Designing an antibody Fv against hedgehog prolactin-induced protein

The target is prolactin-induced protein from Erinaceus europaeus: MDMEIQRELENQDEITLKGSLKTELKECMVAKVFLVSSYPMSGPFYYTYTTCLCEDSPKTFYWEFPVVRQVDIALVAKIISEENICTDAISVIPNKGNFTYIRRKLSPQ

The starting Fv, with its heavy and light chains each numbered sequentially: VH: QVQLVESGPALVKPTQTLTLTCSFSGFSLSTSGVLVSWIRQPPGKALEWLALINRHDQKSYSSSLKTRLTISKDTSKSQVVLTMTNMDPVDTATYYCARLGRLSLYFYYGLDLWGRGTLVTVSS VL: QPVLTQPPSASGTPGQRVTISCSGSSSIIEYGDVSWYQQVPGTAPKLLIYGNSKRPSGVPDRFSGSKSATSASLAISGLQSEDEADYYCAAQVRSENYSDVFGGGTKLTVL

Backbone model:
Amino acid sequence: MDMEIQRELENQDEITLKGSLKTELKECMVAKVFLVSSYPMSGPFYYTYTTCLCEDSPKTFYWEFPVVRQVDIALVAKIISEENICTDAISVIPNKGNFTYIRRKLSPQ
Amino acid sequence: QVQLVESGPALVKPTQTLTLTCSFSGFSLSTSGVLVSWIRQPPGKALEWLALINRHDQKSYSSSLKTRLTISKDTSKSQVVLTMTNMDPVDTATYYCARLGRLSLYFYYGLDLWGRGTLVTVSS
Amino acid sequence: QPVLTQPPSASGTPGQRVTISCSGSSSIIEYGDVSWYQQVPGTAPKLLIYGNSKRPSGVPDRFSGSKSATSASLAISGLQSEDEADYYCAAQVRSENYSDVFGGGTKLTVL
């Protein structure tokens, strides 16, 4: 899991957060990918992705949201059991490693 | 010359799938703070929000219609497509595409540009 | 499904001030952002108010918006005959990615 932050040129308070997720397991799994914060955020922050994560098929996720005060955030990936997400492969729920996160502190400007 | 135009009008039979294309010009979906939204209005009735999409392929759907709606985009063609399955006579309405734009530095949004609308009639 | 309730009709005479209400739960009014739209019959809606009280460029300052915990209001001062239209409130819940909820609409008649 990896996180990259970029500020917009036209508006320095706007953040583009790029999340990257891959598995080294030889199976497919359904991942729910979302952000959490220490302080209430704008609606775009709360968008939740649901995706099929397979070996050699890394996924990239984007959020755009304002940061108007200092806040702690986390990018979270959680493996779930949801049907019809992995249509071409059997999805599994691993015994361990089904929850992971990266924390970051964000400040205005 | 900043505008959105819906495809149609359309006549659809019950159970068929509706496909509407929104073609827009004078702005780009690749711009931060710009989304495209679909809204419908049955004759003589209220506006009903359907779906939206942004530059990162983030999508939202009306909870009551979620299982019947699909939204997609082609940024290079300045187009957004709405598909609605299993059409019924109650789905007869004017369908609008509209731009949802960030209208101030404080991240407030509004549907600040609307297409003229397209009539979709569902009858046998 | 969240609901925004508007009176079905309102009326006034030229020069008067008219207020149109929009009520809903605190989850969509207090903790969301309210917009107002004007629709002249036979035409597409037009944005009047966004961010609860802000006017886009080109909207006269006789249109104003305000809100409380469970209610929002559109006020039209100096009422003019061209203000005869349908008016919709809409709310964007901050915890839900840009989704809109529309009110039922209010038909304003200028007498």

Every structure and binding outcome described here comes from computation rather than experiment.

1. Would heavy S32H and D57F, with light R94H and Y98F, leave the Fv binding the target any differently from the starting design? Yes, it is predicted to bind more weakly. Neither version can be placed reliably on the target, so there are no contacts to explain the difference. The starting design remains the best design so far.

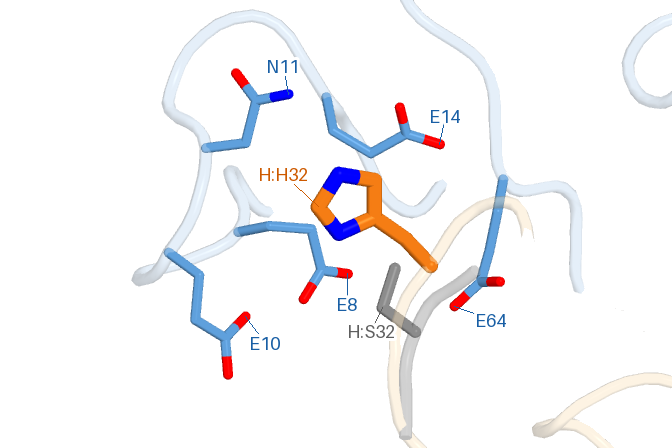
Heavy S32H, with the old side chain in gray, the new one in orange, and target E8, E10, N11, E14 and E64 in blue. Each close-up shows one of several predicted models, with close polar atoms joined by dashes; the text follows the consensus of the predictions, so the two can differ.

2. Does heavy R55Y impair binding to the target? Yes, predicted binding suffers. The mutation trades a positive charge in CDR-H2 for an aromatic ring, but the Fv still has no dependable docking position from which to read a cause. Heavy R55 stays.

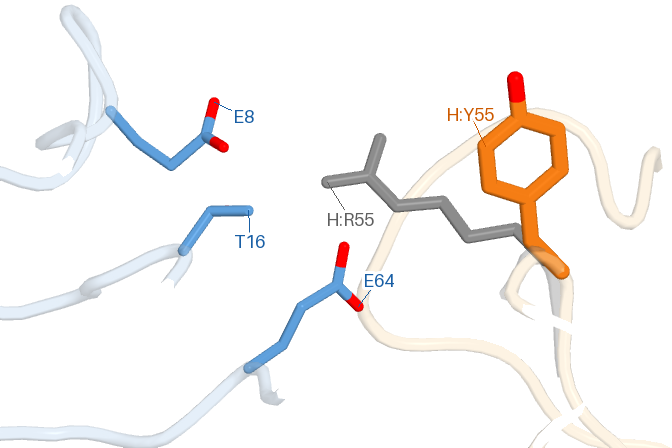
Heavy R55Y, shown with target E8, T16 and E64.

3. Is binding worse or better with heavy H56W and light N97F? Far better, by prediction, and the Fv now settles into a defined position. In CDR-H2, heavy W56 rests against target Y62 and E64, both in a strand, and hydrogen bonds to E64. In CDR-L3, light F97 lies against target P44 and Y47. Tryptophan offers a broad ring and an NH that can donate to a carboxylate, while phenylalanine suits the flat faces of proline and tyrosine. Either or both may anchor the complex, since this step cannot divide the credit. Both mutations are carried forward.

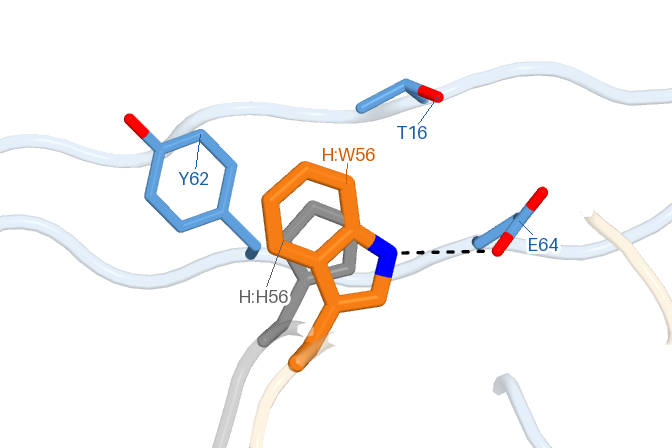
Heavy H56W, shown with target T16, Y62 and E64.

4. Would heavy Q58Y and light E96L make the Fv bind any differently from the best design so far? Yes, far more weakly in the prediction, and its placement becomes uncertain again. Heavy Q58 in CDR-H2 ordinarily sits against target Y47 and Y49 and hydrogen bonds to Y49 and the backbone of Y62. Light E96 in CDR-L3 only grazes target G43 and Y46. The likelier cause is therefore the loss of the glutamine, whose slim amide makes bonds that a bulky tyrosine may be unable to reproduce. Neither mutation is kept.

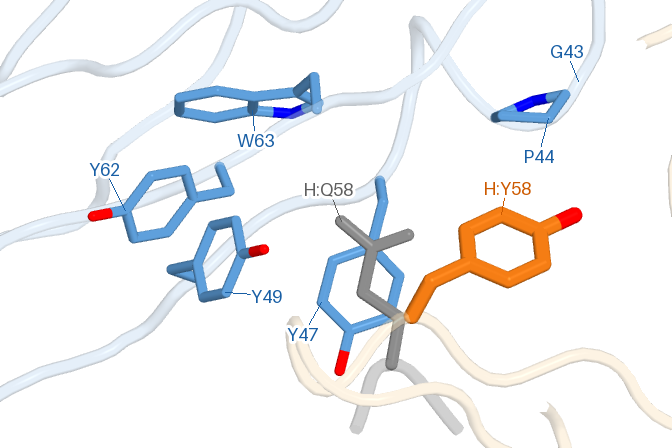
Heavy Q58Y, shown with target residues including Y47, Y49 and Y62.

5. Does light S95H weaken binding? No, modelled binding is left about as it was. The serine in CDR-L3 just brushes target Y46, whereas histidine reaches far enough to lean against it. A closer contact evidently need not bring a gain, and the best design so far retains its serine.

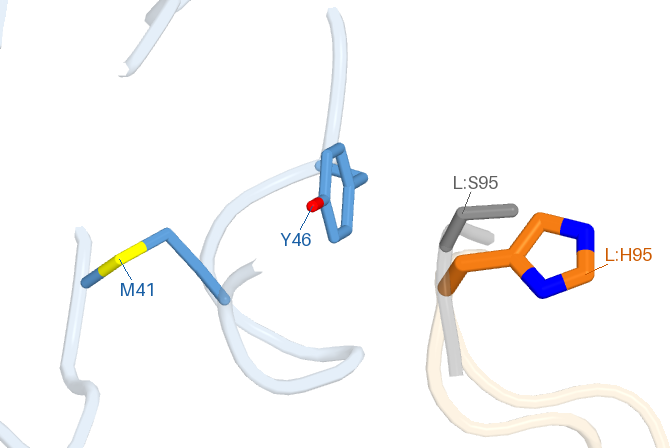
Light S95H, shown with target M41 and Y46.

6. Is binding worse or better with heavy R102T and F107V? Neither, as it is predicted to be essentially unchanged. In CDR-H3, heavy R102 gives up a salt bridge to target E14, and heavy F107 gives up contact with target S42 and P66. Their smaller replacements make no lasting contact. However, heavy L105 now meets target E14 and E64, and heavy Y106 meets target P66, so neighbors in the loop may make up the loss. The pair is not adopted.

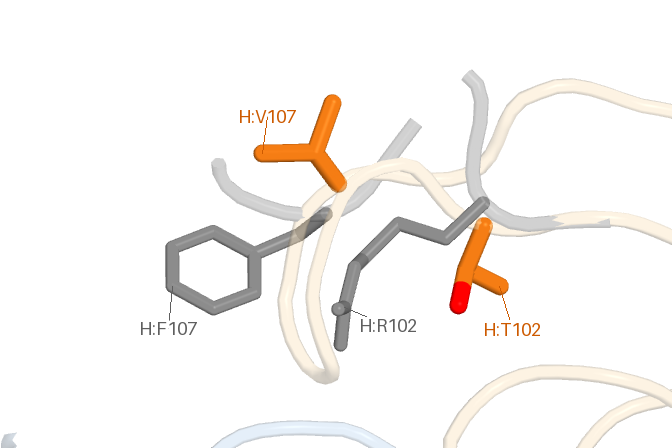
Heavy F107V and R102T, with the earlier binder overlaid on the variant's pose and no target residue near enough to draw.

7. Would heavy S32L, G33M and W56D, with light Y98M, change how the Fv binds? Yes, it is expected to bind far more weakly, with no reliable placement. Leucine cannot make the side-chain hydrogen bonds available to heavy S32, which bonds from CDR-H1 to target N11, E14 and E64. Methionine adds bulk where heavy G33 skims E14 and E64, and removes the ring that light Y98 sets against target P44. Aspartate at heavy 56 would put a negative charge beside target E64 in place of the tryptophan's ring and hydrogen bond. Any of these could do harm, and all four are discarded.

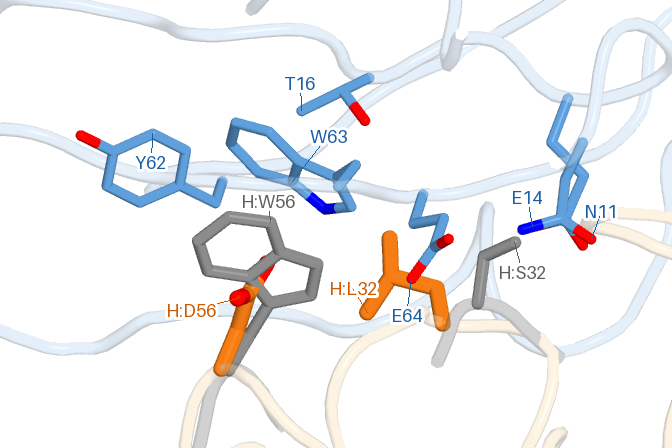
Heavy W56D and S32L, overlaid on the earlier design's pose with target N11, E14, T16, Y62, W63 and E64.

8. Does combining heavy S32K and G101Q with light S95H and E96P impair binding? No, it improves predicted binding. The hydrogen bonds of heavy S32 give way to salt bridges from K32 to target E10, E14 and E64. Light H95 rests on target G43 and Y46, light P96 makes only glancing contacts, and heavy 101 in CDR-H3 has no steady partner before or after. The Fv also shifts: heavy L105 gains contact with target E14 and E64 and a backbone hydrogen bond to E14. Meanwhile heavy W56 loses its hydrogen bond to target E64, heavy R102 its salt bridge to target E14, and heavy F107 its contact with target P66. A lysine among three glutamates is an appealing explanation, especially as light S95H alone made little difference, but it is not isolated here. All four mutations enter the best design so far.

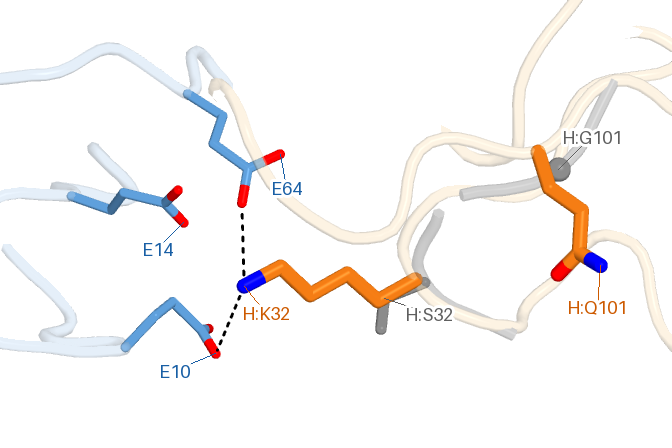
Heavy S32K and G101Q, with the earlier binder overlaid on the variant's pose beside target E10, E14 and E64.

9. Is binding worse or better with heavy K32H and S104R? Neither, according to the prediction. Histidine replaces the lysine's salt bridges with a hydrogen bond to target E64, and heavy L105 no longer nestles against target E14 and E64. In return, heavy 104 in CDR-H3 goes from grazing target E14 to lying against target D13 in a salt bridge, and heavy R102 pairs with E14 again. Positive charge delivered from another loop may thus compensate on this acidic surface. The best design so far stays as it is.

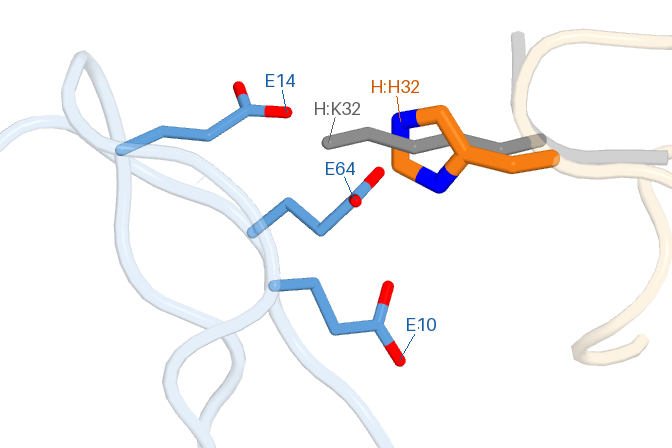
Heavy K32H, shown with target E10, E14 and E64.

10. Would heavy K59V, L105F and Y106E, with light Y98S, leave binding any different? Yes, computed binding is far weaker, and the Fv has no trustworthy position. Beforehand, heavy K59 in CDR-H2 makes a backbone hydrogen bond to target Y47, and heavy L105 fits against target E14, E64, F65 and P66. Heavy Y106 contacts target D13 and P66 and hydrogen bonds to D13, while light Y98 covers target P44. Removing two rings from prolines and bringing a glutamate near D13 both look costly, although no single mutation can be blamed. The set is dropped.

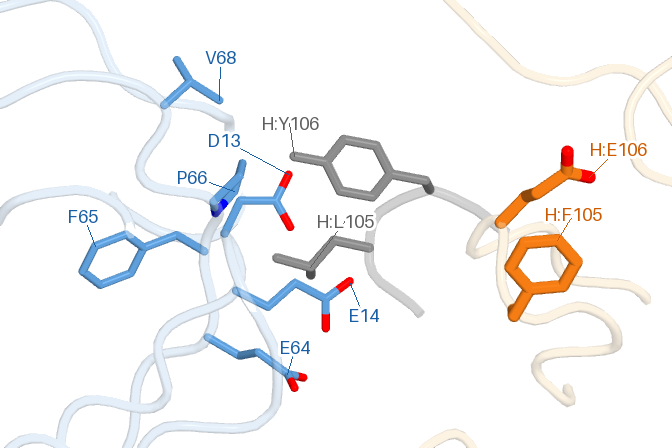
Heavy L105F and Y106E, overlaid on the earlier design's pose with target D13, E14, E64, F65, P66 and V68.

11. Does heavy D57R impair binding? Yes, the Fv is predicted to bind less well. Both aspartate and arginine at this CDR-H2 position only brush target Y47, so the contacts do not explain the result. Adding positive charge is not automatically helpful, even against a target with an acidic patch. Heavy D57 is retained.

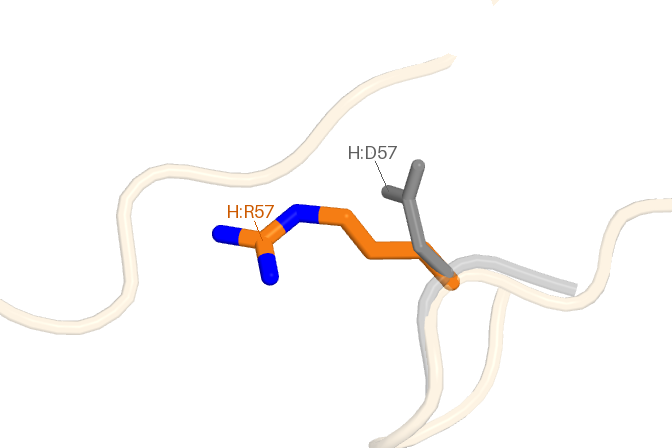
Heavy D57R, with no target residue near enough to draw.

12. Is binding worse or better with heavy L105K and light Y98H? Far worse, as modelled. Lysine at heavy 105 keeps neither the leucine's fit against target E14, E64, F65 and P66 nor its backbone hydrogen bond to E14. Light H98 lets go of target P44, and heavy K32 loses its salt bridge to target E10. Heavy R102 regains target E14 and heavy F107 meets target E14 and P66, but these gains fall short. One or both mutated positions probably need a more hydrophobic side chain, and neither mutation is kept.

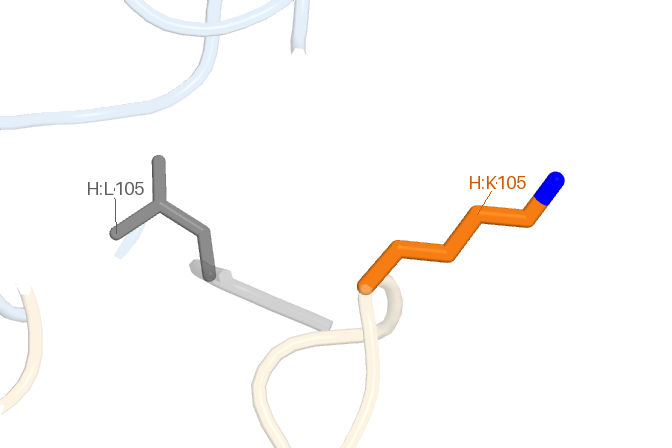
Heavy L105K, with the earlier binder overlaid on the variant's pose and no target residue within drawing range.

13. Would heavy W56D, with light H95V, P96Y and F97Q, alter binding? Yes, predicted binding is far weaker, and no dependable complex emerges. These mutations remove the rings that heavy W56 lays on target T16, Y62 and E64, light H95 on target G43 and Y46, and light F97 on target Y47. They also put a large tyrosine where light P96 only skims the surface. Both aromatic residues from step 3 are gone, which plausibly accounts for the decline, though the other mutations may contribute. None is carried forward.

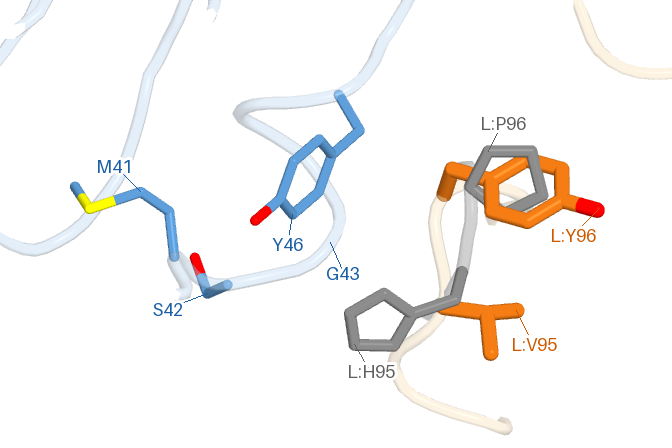
Light P96Y and H95V, overlaid on the earlier design's pose with target M41, S42, G43 and Y46.

14. Do heavy D57T, L105E and Y106L, with light P96G, impair binding? Yes, expected binding falls sharply. Heavy 105 and 106 lose their hold on the target surface around D13, E14 and P66, the Fv shifts, and light H95 leaves target Y46. Heavy 57 and light 96 remain marginal contacts. New links from heavy K32, W56 and R102 to target E8, E64 and E14, respectively, do not rescue the design. Glutamate at heavy 105 is probably repelled by the nearby acids, but lysine also lost contact there, which suggests that missing hydrophobic surface matters too. The best design so far is unchanged.

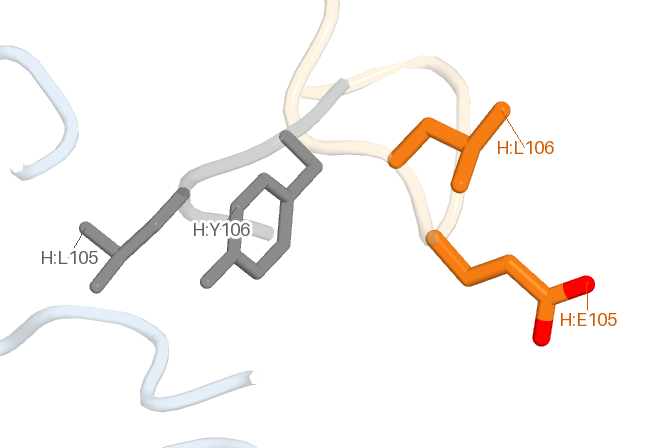
Heavy L105E and Y106L, with the earlier binder overlaid on the variant's pose and no target residue close enough to show.

15. Is binding worse or better with heavy K32W and light R94S? Worse, by prediction. Tryptophan rests on target N11 and hydrogen bonds to E14, but cannot form the lysine's salt bridges. Heavy W56 regains its hydrogen bond to target E64, while heavy L105 loses its backbone bond to target E14 and its contact with E64. Light 94 in CDR-L3 grazes target G43 and P44 either way. The likelier cause is the charge lost at heavy 32, this time without the new salt bridges seen in step 9. Both mutations are set aside.

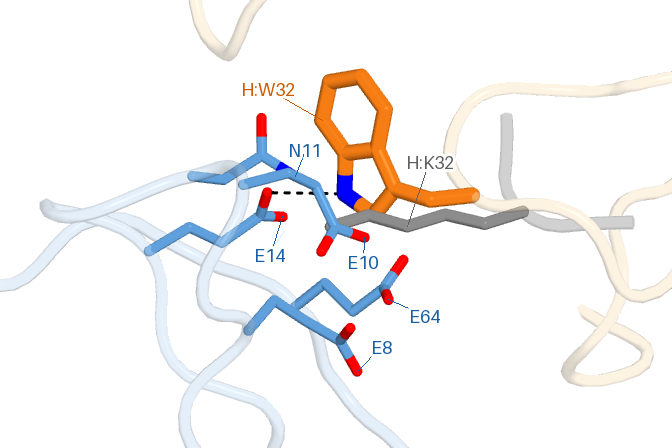
Heavy K32W, shown with target E8, E10, N11, E14 and E64.

16. Would heavy S104G and Y106F leave the Fv binding any differently? Yes, more weakly in the model. Phenylalanine still lies against target P66, but it lacks the tyrosine's hydroxyl and loses both the hydrogen bond and the contact with target D13. Glycine gives up the serine's faint touch on target E14, and heavy L105 loses its backbone bond to that residue. The missing hydroxyl, a more flexible CDR-H3, or both could be responsible. Heavy S104 and Y106 stay.

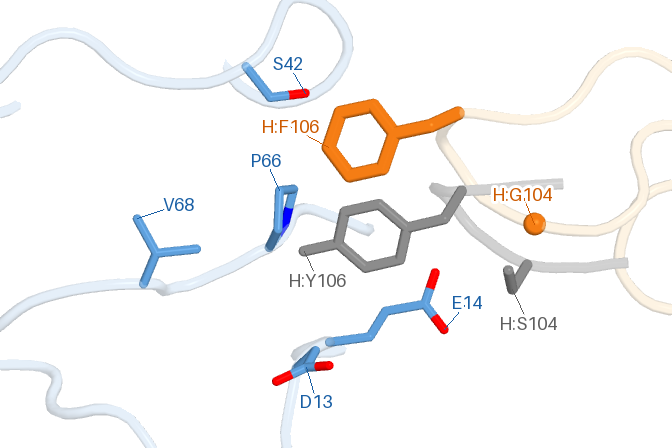
Heavy Y106F and S104G, shown with target D13, E14, S42, P66 and V68.

17. Does heavy L105F on its own impair binding? No, predicted binding improves. Where leucine lies against target E14, E64, F65 and P66, phenylalanine lies against S42, P44 and P66, while preserving the backbone hydrogen bond to E14. Light F97 also regains target P44, although heavy K32 loses its salt bridge to target E14. The ring probably suits the two prolines better than leucine suits its partly acidic surroundings. The mutation is kept, and its success alone suggests that the loss in step 10 arose from its companions or from the combination.

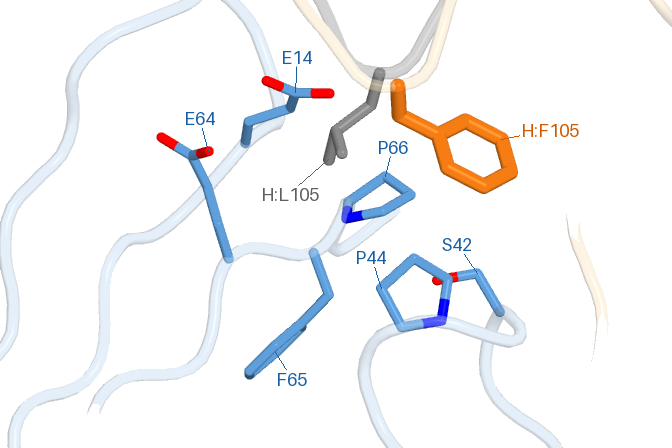
Heavy L105F, shown with target E14, S42, P44, E64, F65 and P66.

The best design overall carries heavy S32K, H56W, G101Q and L105F with light S95H, E96P and N97F. It has a confidently modelled interface and is predicted to bind far better than the starting Fv.

Its sequence is: VH: QVQLVESGPALVKPTQTLTLTCSFSGFSLSTKGVLVSWIRQPPGKALEWLALINRWDQKSYSSSLKTRLTISKDTSKSQVVLTMTNMDPVDTATYYCARLQRLSFYFYYGLDLWGRGTLVTVSS VL: QPVLTQPPSASGTPGQRVTISCSGSSSIIEYGDVSWYQQVPGTAPKLLIYGNSKRPSGVPDRFSGSKSATSASLAISGLQSEDEADYYCAAQVRHPFYSDVFGGGTKLTVL

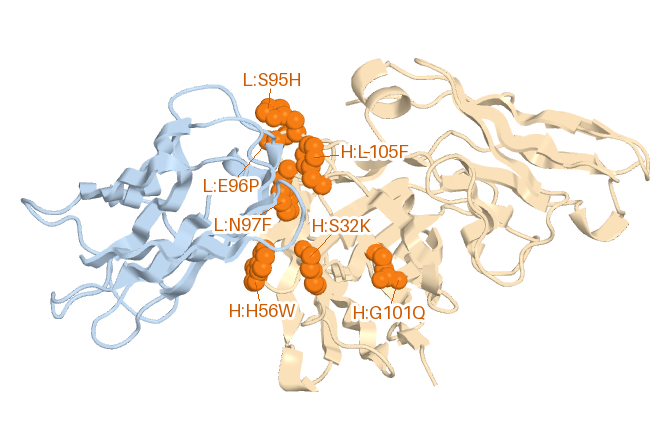
The whole final complex, with the target in pale blue, the binder in pale orange, and side chains that differ from the start as orange spheres.

Against this target, the predictions favor aromatic side chains on the exposed tyrosines and prolines. Heavy W56 covers target T16, Y62 and E64, and heavy F105 covers target S42, P44 and P66. Light F97 meets target P44 and Y47, with light Y98 also on P44. Light H95 touches target G43, but shows no benefit alone. Of the retained mutations, only phenylalanine at heavy 105 has a gain demonstrated in isolation.

Around those rings, the predictions favor well-placed polar groups. Lysine at heavy 32 pairs with target E10 and E64, although histidine there does about as well when accompanied by arginine at heavy 104. Glutamine at heavy 58 hydrogen bonds to target Y49 and the backbone of Y62, and heavy K59 makes a backbone bond to target Y47. Tyrosine at heavy 106 offers both a hydrogen bond to target D13 and a ring for P66.

The predictions disfavor arginine at heavy 57, along with combinations that put an acid at heavy 56 or 106, either charge at heavy 105, a bulky hydrophobic residue at heavy 32, or tyrosine at heavy 58. Combinations that replace light F97 or Y98 also fare poorly. The favored binder keeps its rings on the target's prolines and tyrosines and places positive charge where it can reach the acidic patch.